Designing a minibinder against a ferric uptake regulator

The target was the ferric uptake regulator from Veillonellaceae, a Fur family transcriptional regulator.

Target sequence: MACSLEDHREYLHQHGIKSTRPRNLVWEILLTHDGILSAEEIYQTAVQQGETVNFSTIYRVLELFVEKGLVEKSFFPGTQKNVFSVCHVGHTHHLICLRCHKTVDISPCPLSDLEKQIAAKTDFQIVGHHLEIYGYCPECRKIMK

Starting binder sequence: GYPMPFLFNDLVIYYGKQAIKLPPSEFKAFLKNVYDELMNNPYFKAYFSDKQIKNIIEEVYLIIEDHAKSEEERKAYDDLYELVKEILNQ

This is the structural model for those sequences.
């Protein structure tokens, strides 16, 4: 939907976010990495791309994006790290390994029938959901035996 | 362990801390003076490209923006953003 660089800047502006290099950089990194990223991973990606940016600036941009509803902030209790992902319009469904943090998108939407039932009962127009399922991937299960 | 990112971060924090102590009416003059100081000083120019100096100014602006919450500061914030865009386009 908002896939081009020009569309990305317009999308941020529509959410009351003035365009700056750090804001555009963080947004593009999140969009091009299908999954959940820590602020540290976003920073390292920026550095690998040859960008000069302050780490605390990246964290403040992420907090702004969370405040504006563009990014979801999650917490991994085992590692005590905050991680961030783009809020997909309508749907977020991730299967997450608690040991290696591998993230798998759950497709097709596993809540489609449930949402239809809820809409029929409540007369709500349902516009989205957030679903995170935690466990251990096959590779990590082998290590844990 | 990397000298360039360390110096960059230090300058952003240093100027950011000075900026948030100022009244909003002084933000534009402050950023303009910082830009002129960095761009016209051979010692800073030995370590930073023009693009990196402009990035420092933009990041100091973001520190100011995050700090300013009042209606009067919002007006100064809009004017300041226009100055930052002018600097970045030089």
């Amino acid at each position: 939907m908002a896939c081009s660089l020009e569309d990305h800047r317009e999308y941020l502006h529509q959410h009351g976010i003035k365009s700056t290099r750090p804001r555009n950089l963080v947004w593009e990194i999140l969009l091009t990495h299908d999954g959940i990223l820590s602020a540290e991973e976003i920073y390292q990606t920026a550095v690998q791309q040859g960008e000069t940016v302050n780490f605390s600036t990246i964290y403040r941009v992420l907090e702004l994006f969370v405040e504006k509803g563009l990014v979801e902030k999650s917490f991994f209790p085992g590692t005590q790290k905050n991680v961030f992902s783009v809020c997909h319009v309508g749907h977020t469904h991730h299967l997450i390994c608690l040991r290696c943090h591998k993230t798998v998108d759950i497709s097709p939407c596993p809540l489609s029938d449930l949402e239809k039932q809820i809409a029929a009962k409540t007369d709500f127009q349902i516009v989205g959901h957030h679903l995170e399922i935690y466990g251990y991937c096959p590779e990590c299960r082998k290590i844990m035996k | 362990g990397y000298p360039m990112p360390f110096l960059f971060n230090d300058l952003v924090i240093y100027y950011g801390k000075q900026a948030i102590k100022l009244p909003p009416s002084e933000f534009k003059a402050f950023l303009k003076n910082v830009y002129d100081e960095l761009m016209n000083n051979p010692y800073f120019k030995a370590y930073f490209s023009d693009k990196q100096i402009k990035n420092i100014i933009e990041e100091v602006y973001l520190i100011i923006e995050d700090h300013a919450k009042s209606e009067e500061e919002r007006k100064a914030y809009d004017d300041l953003y226009e100055l930052v865009k002018e600097i970045l386009n030089q």

All structures and outcomes here came from computed predictions, not from measurements.

1. The first trial made the swap L62→M in helix 4 of the binder. The starting design could not be placed reliably on the target, so L62 had no assignable partners. The swap rendered the binder more potent in its predicted binding. M62 lay against target T20, P22, R23 and T57, and its flexible, unbranched side chain may have fitted among them more easily than leucine. This design became the running best.

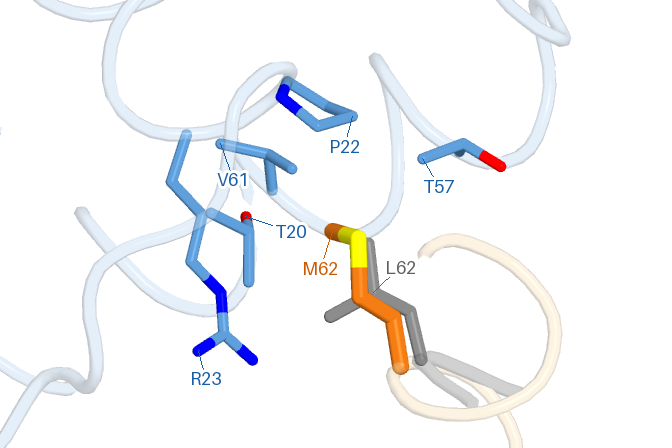
L62→M beside target T20, P22, R23 and T57, with the old side chain gray, the new one orange and target residues blue. The close-ups each come from a single predicted structure, whose polar contacts are dashed; the text counts only contacts that most of the models share.

2. E59→I and K75→Q were tried together. Binder E59, in helix 4, had touched target V53 and T57 and hydrogen-bonded to T57 and the N54 backbone, while binder K75, in helix 5, had no regular partner. When the pair was introduced, the modelled complex was far weaker, and both swaps were dropped. No dependable binding arrangement emerged. Isoleucine cannot make glutamate's side-chain hydrogen bonds, which made position 59 the likelier cause, though the swaps were not separated.

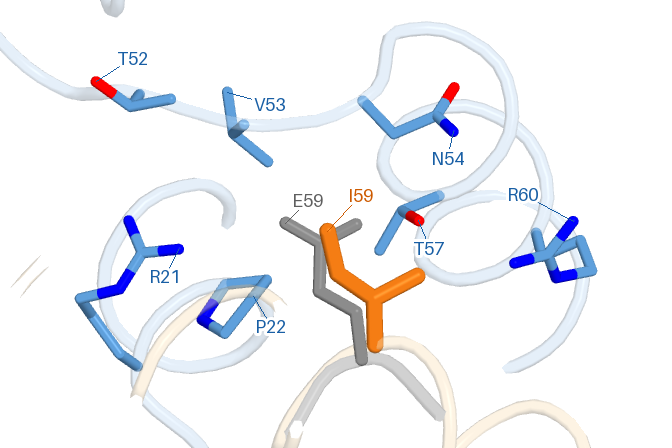
E59→I, with the variant laid onto the earlier design's pose, near target R21, V53, N54 and T57.

3. This trial combined M62→E and E65→D in helix 4. M62 had rested against target T20, P22, R23 and T57, and binder E65 had formed a salt bridge with target R23. The call for the pair was that predicted binding went down. The binder's placement became uncertain, and neither swap was kept. A charge may have suited the methionine's niche poorly, or the shorter aspartate may have fallen short of R23.

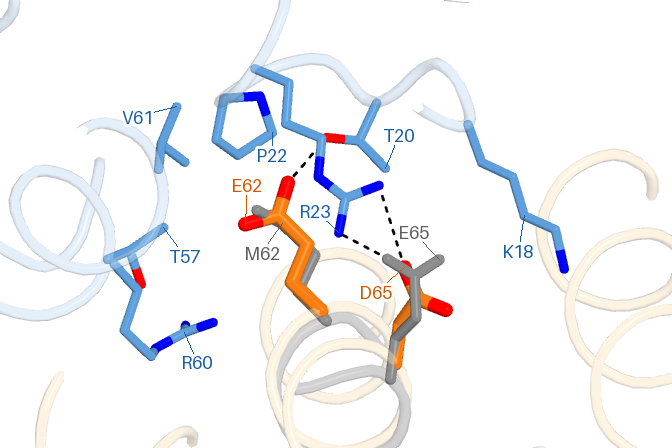
M62→E and E65→D near target K18, T20, P22, R23 and T57.

4. Y81→R changed a helix 5 tyrosine that had lain against target K18 and S19 and hydrogen-bonded to the S19 backbone. In the prediction, it rendered the binder far less potent. The variant had no trustworthy position on the target. Arginine probably cost a useful ring surface while bringing positive charge near target K18. The running best kept Y81.

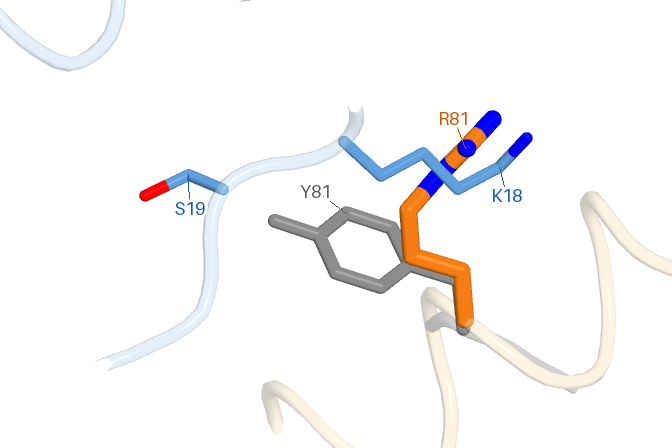
Y81→R, with the variant superimposed on the earlier design's pose, beside target K18 and S19.

5. R74→L, also in helix 5, replaced an arginine that had made a salt bridge with target E67. With leucine introduced, the computed complex was weaker. Its geometry was too uncertain to read new contacts, but an uncharged side chain cannot form that salt bridge, a plausible reason for the decline. R74 stayed.

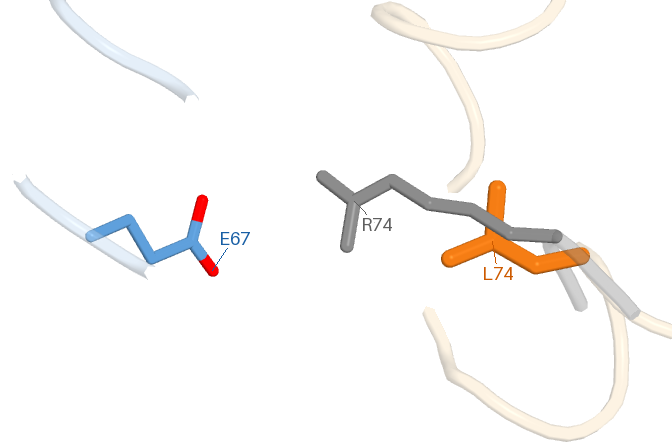
R74→L beside target E67.

6. F8→Y added a hydroxyl to a helix 1 ring that had contacted target T52 and V53. Here the call was that predicted binding went up. Y8 touched the same residues, while binder D66 gained contact with target R60 and binder N9 lost a hydrogen bond to target N54. The ring's own contacts did not explain the gain. Y8 joined M62 in the running best.

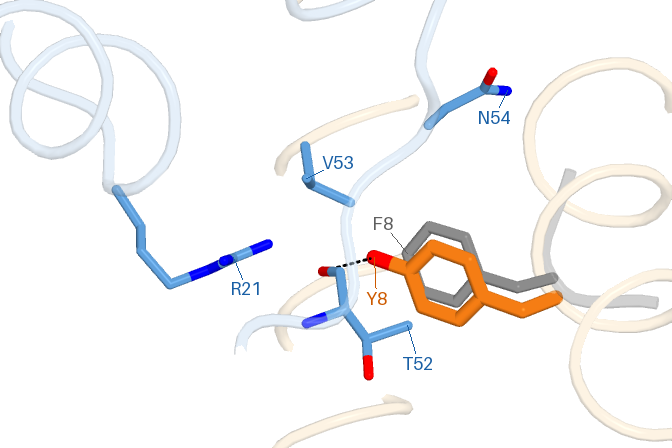
F8→Y near target R21, T52, V53 and N54.

7. R74→W was next. In the running best, R74 had made a backbone hydrogen bond with target K18 and a salt bridge with target E67, while sitting near the like charge of target K68. The swap rendered the binder far less potent in the model and was discarded. W74 found no lasting partner, and salt bridges from binder E59 to target R21 and from binder E71 to target K68 disappeared. Taken with the leucine result, this suggested that the site preferred a long, positive side chain to a hydrophobic one.

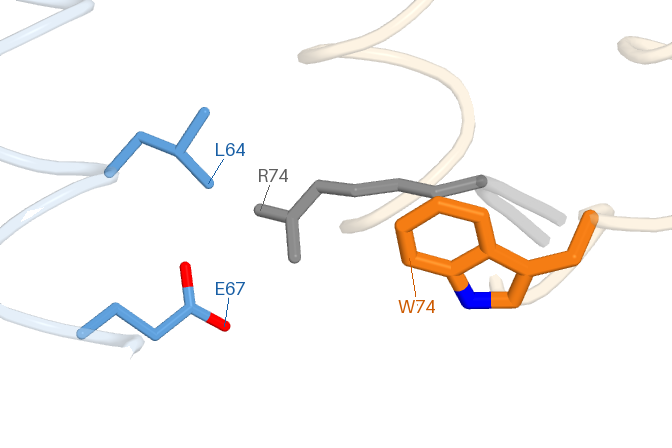
R74→W near target L64 and E67.

8. N9→D in helix 1 came with K85→Q in helix 5. Binder N9 had touched target N54, and binder K85 had sat near the similarly charged target R9. When both were introduced, the predicted complex was tighter, and both were carried forward. D9 stayed against N54 and added a backbone hydrogen bond to it, Q85 grazed target S19, and binder I63 met target R60. Either better hydrogen bonding or relief of charge repulsion could have helped.

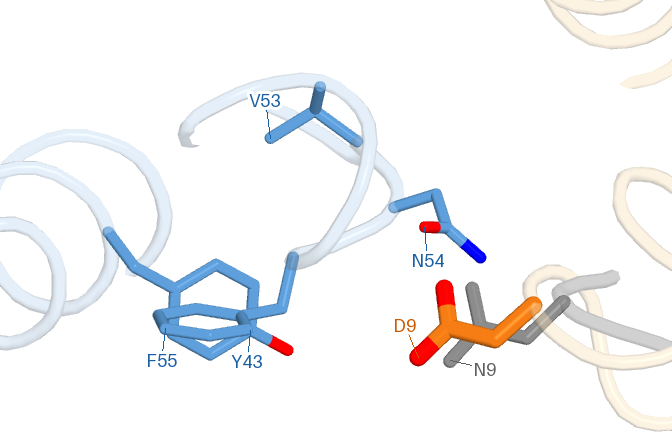
N9→D near target Y43, V53, N54 and F55.

9. Y8→F removed the hydroxyl from the helix 1 ring lying against target T52 and V53. The call for this reversal was a fall in predicted binding, so Y8 stayed. F8 retained contact with T52 but not V53. The outcome agreed with trial 6 and suggested that the hydroxyl helped to seat the ring.

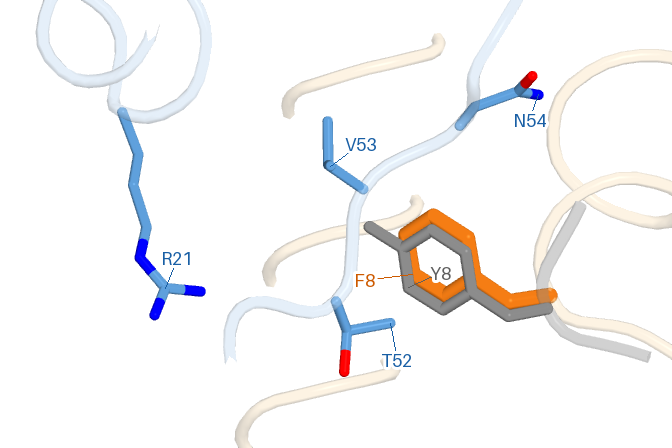
Y8→F near target R21, T52, V53 and N54.

10. I13→H in helix 1 was paired with Y81→Q in helix 5. I13 had only brushed target N54, while Y81 had leaned on target K18 and S19 and hydrogen-bonded to the S19 backbone. The pair was predicted to render the binder far less potent and was set aside. H13 had no consistent contact. Q81 kept the hydrogen bond and the K18 contact but no longer packed against S19, while binder M62 and I63 lost their contacts with target R23 and R60, respectively. As in trial 4, the ring seemed valuable, although I13→H may have shared the blame.

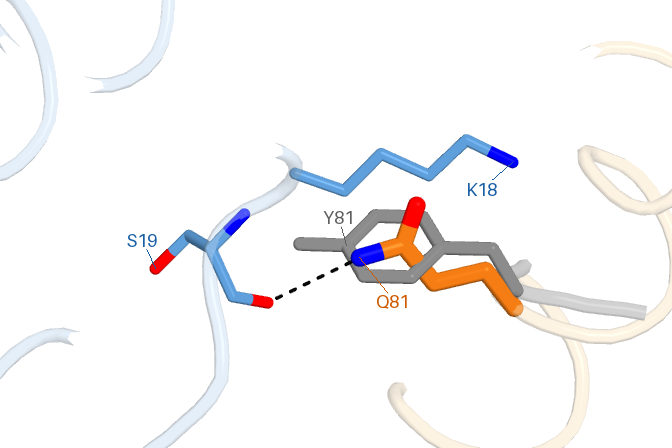
Y81→Q beside target K18 and S19.

11. Y8→K put a flexible, charged chain in place of the ring that had covered target T52 and V53. With lysine introduced, the modelled complex was weaker, and the running best was unchanged. K8 only skimmed target T52, V53 and N54. Binder Q52 lost its hydrogen bond to target T52, and binder E59 left V53 and traded its hydrogen bond to the N54 backbone for another with that residue. Lysine probably lacked the broad face needed to lie on this loop.

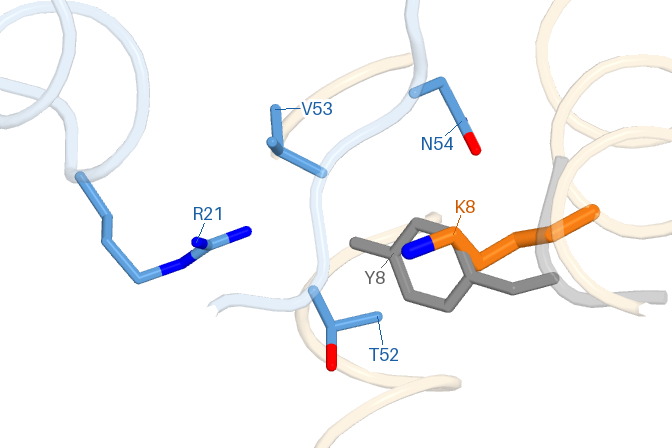
Y8→K near target R21, T52, V53 and N54.

12. Y8→V placed a small, branched side chain where tyrosine had met target T52 and V53. The call for valine was that expected binding went down, and Y8 was again retained. V8 made only glancing contact with target N54. Binder Q52 lost its hydrogen bond to target T52, and binder N55 and E59 lost their packing against target R21 and V53, respectively. Hydrophobicity alone was apparently insufficient, and the series pointed to both the ring and its hydroxyl.

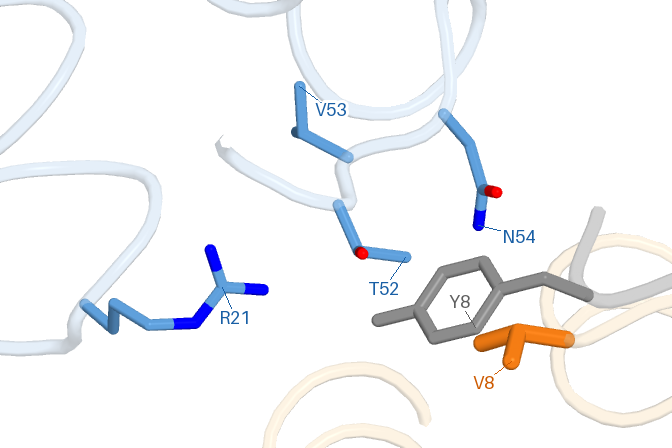
Y8→V near target R21, T52, V53 and N54.

13. V12→S altered a helix 1 valine that had rested against target N54. By the prediction, it rendered the binder less potent, and it was not kept. S12 and binder E59 each gained a hydrogen bond to N54. However, binder Y8 lost contact with target V53, and hydrogen bonds from binder D9 to target N54 and from binder Q52 to target T52 vanished. The new polar contacts seemingly did not repay the loss of valine's packing and the disturbance around it.

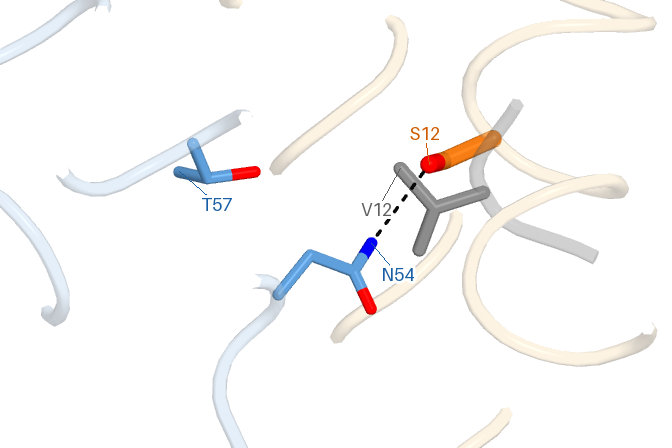
V12→S beside target N54 and T57.

14. Q52→H and I63→V were made together in helix 4, where Q52 had hydrogen-bonded to target T52 and I63 had lain against target R60. When they were introduced, the computed complex was tighter, and this became the running best. Both new residues touched those partners only lightly, and binder D9 lost its backbone hydrogen bond to target N54. Meanwhile, binder Y8 gained a hydrogen bond to target R21, and binder E65 a salt bridge with target K18. The benefit may have been indirect, and neither swap could be credited alone.

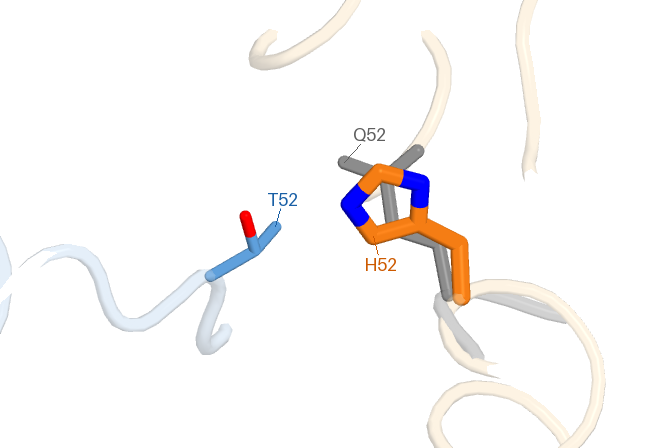
Binder Q52→H beside target T52.

15. E59→D shortened a helix 4 side chain by one carbon. E59 had formed a salt bridge with target R21, contacted target P22, V53 and T57, and hydrogen-bonded to T57 and the N54 backbone. The call was that predicted binding went sharply down. D59 kept only its packing and hydrogen bond with T57. The binder shifted, its Y2 taking over target T52 and V53 from Y8, which also lost its bond to target R21. Since the charge was unchanged, glutamate's reach was probably what mattered. E59 stayed.

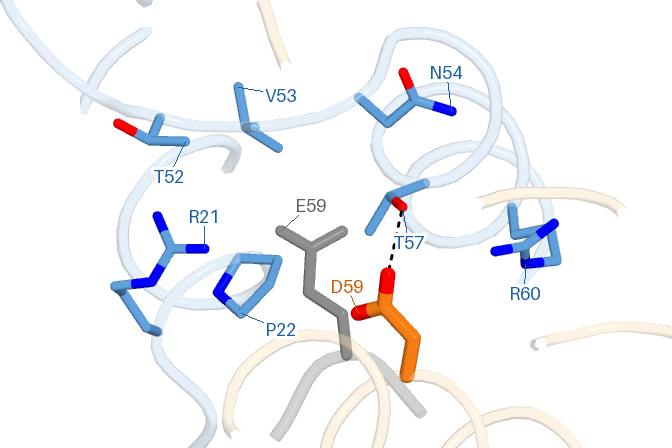
E59→D near target R21, P22, V53, N54 and T57.

16. This trial combined P5→R and I13→E in helix 1, A46→S in helix 3 and L88→M in helix 5. I13 had grazed target N54, and the others had no persistent target contact. Together the swaps rendered the binder more potent in the prediction, and all were kept. R5 lay against target V47 and hydrogen-bonded to the backbone of target E51, while E13 hydrogen-bonded to target N54. S46 and M88 found no regular partners. The helix 1 swaps were thus the likelier contributors, though none was tested alone.

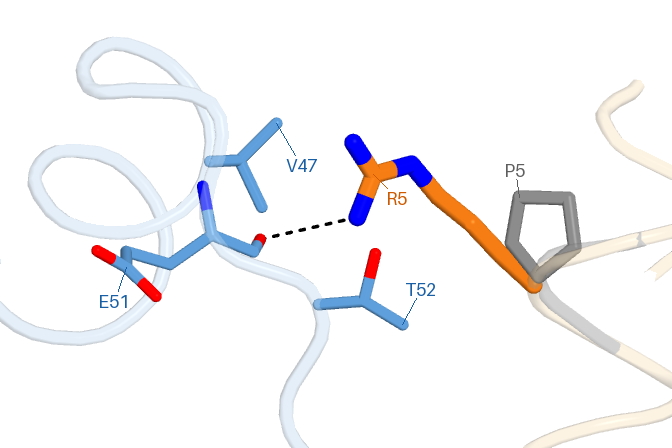
P5→R near target V47, E51 and T52.

The design from trial 16 was the overall best, with far better predicted binding than the start and a confidently modelled interface. It carried P5→R, F8→Y, N9→D, I13→E, A46→S, Q52→H, L62→M, I63→V, K85→Q and L88→M.

Final binder sequence: GYPMRFLYDDLVEYYGKQAIKLPPSEFKAFLKNVYDELMNNPYFKSYFSDKHIKNIIEEVYMVIEDHAKSEEERKAYDDLYELVQEIMNQ

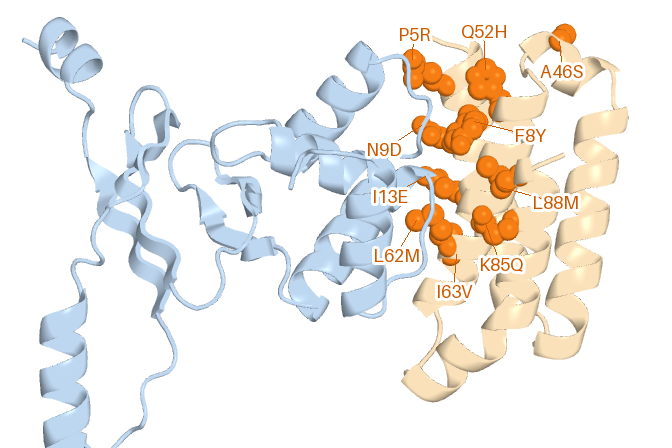
The whole final complex, with the target pale blue, the binder pale orange and side chains that differ from the start as orange spheres.

The predictions favored a binder with long side chains at the centre of helix 4: glutamate at 59, reaching target R21, N54 and T57, and methionine at 62, lying among target T20, P22, R23 and T57. Around them, acidic binder residues E65, D66, E71 and D78 met the positive charges of target K18, R23, R60 and K68, though none of these acids was tested singly.

In helix 1, the predictions favored tyrosine at 8, against target R21, T52 and V53, and nonpolar valine at 12, against target N54. Hydrogen-bonding side chains at 5, 9 and 13 were supported only by combined swaps. In helix 5, the preference was for tyrosine at 81, on target K18 and S19, and arginine at 74, which in the final model retained its backbone hydrogen bond with target K18 but not its salt bridge with target E67.

The changes to avoid, by these predictions, were shortening binder E59, making position 74 hydrophobic, giving up either tyrosine at 8 or 81, and trading V12 for serine. Matching a charge or adding a hydrogen bond did not appear to be enough when reach or packing was lost.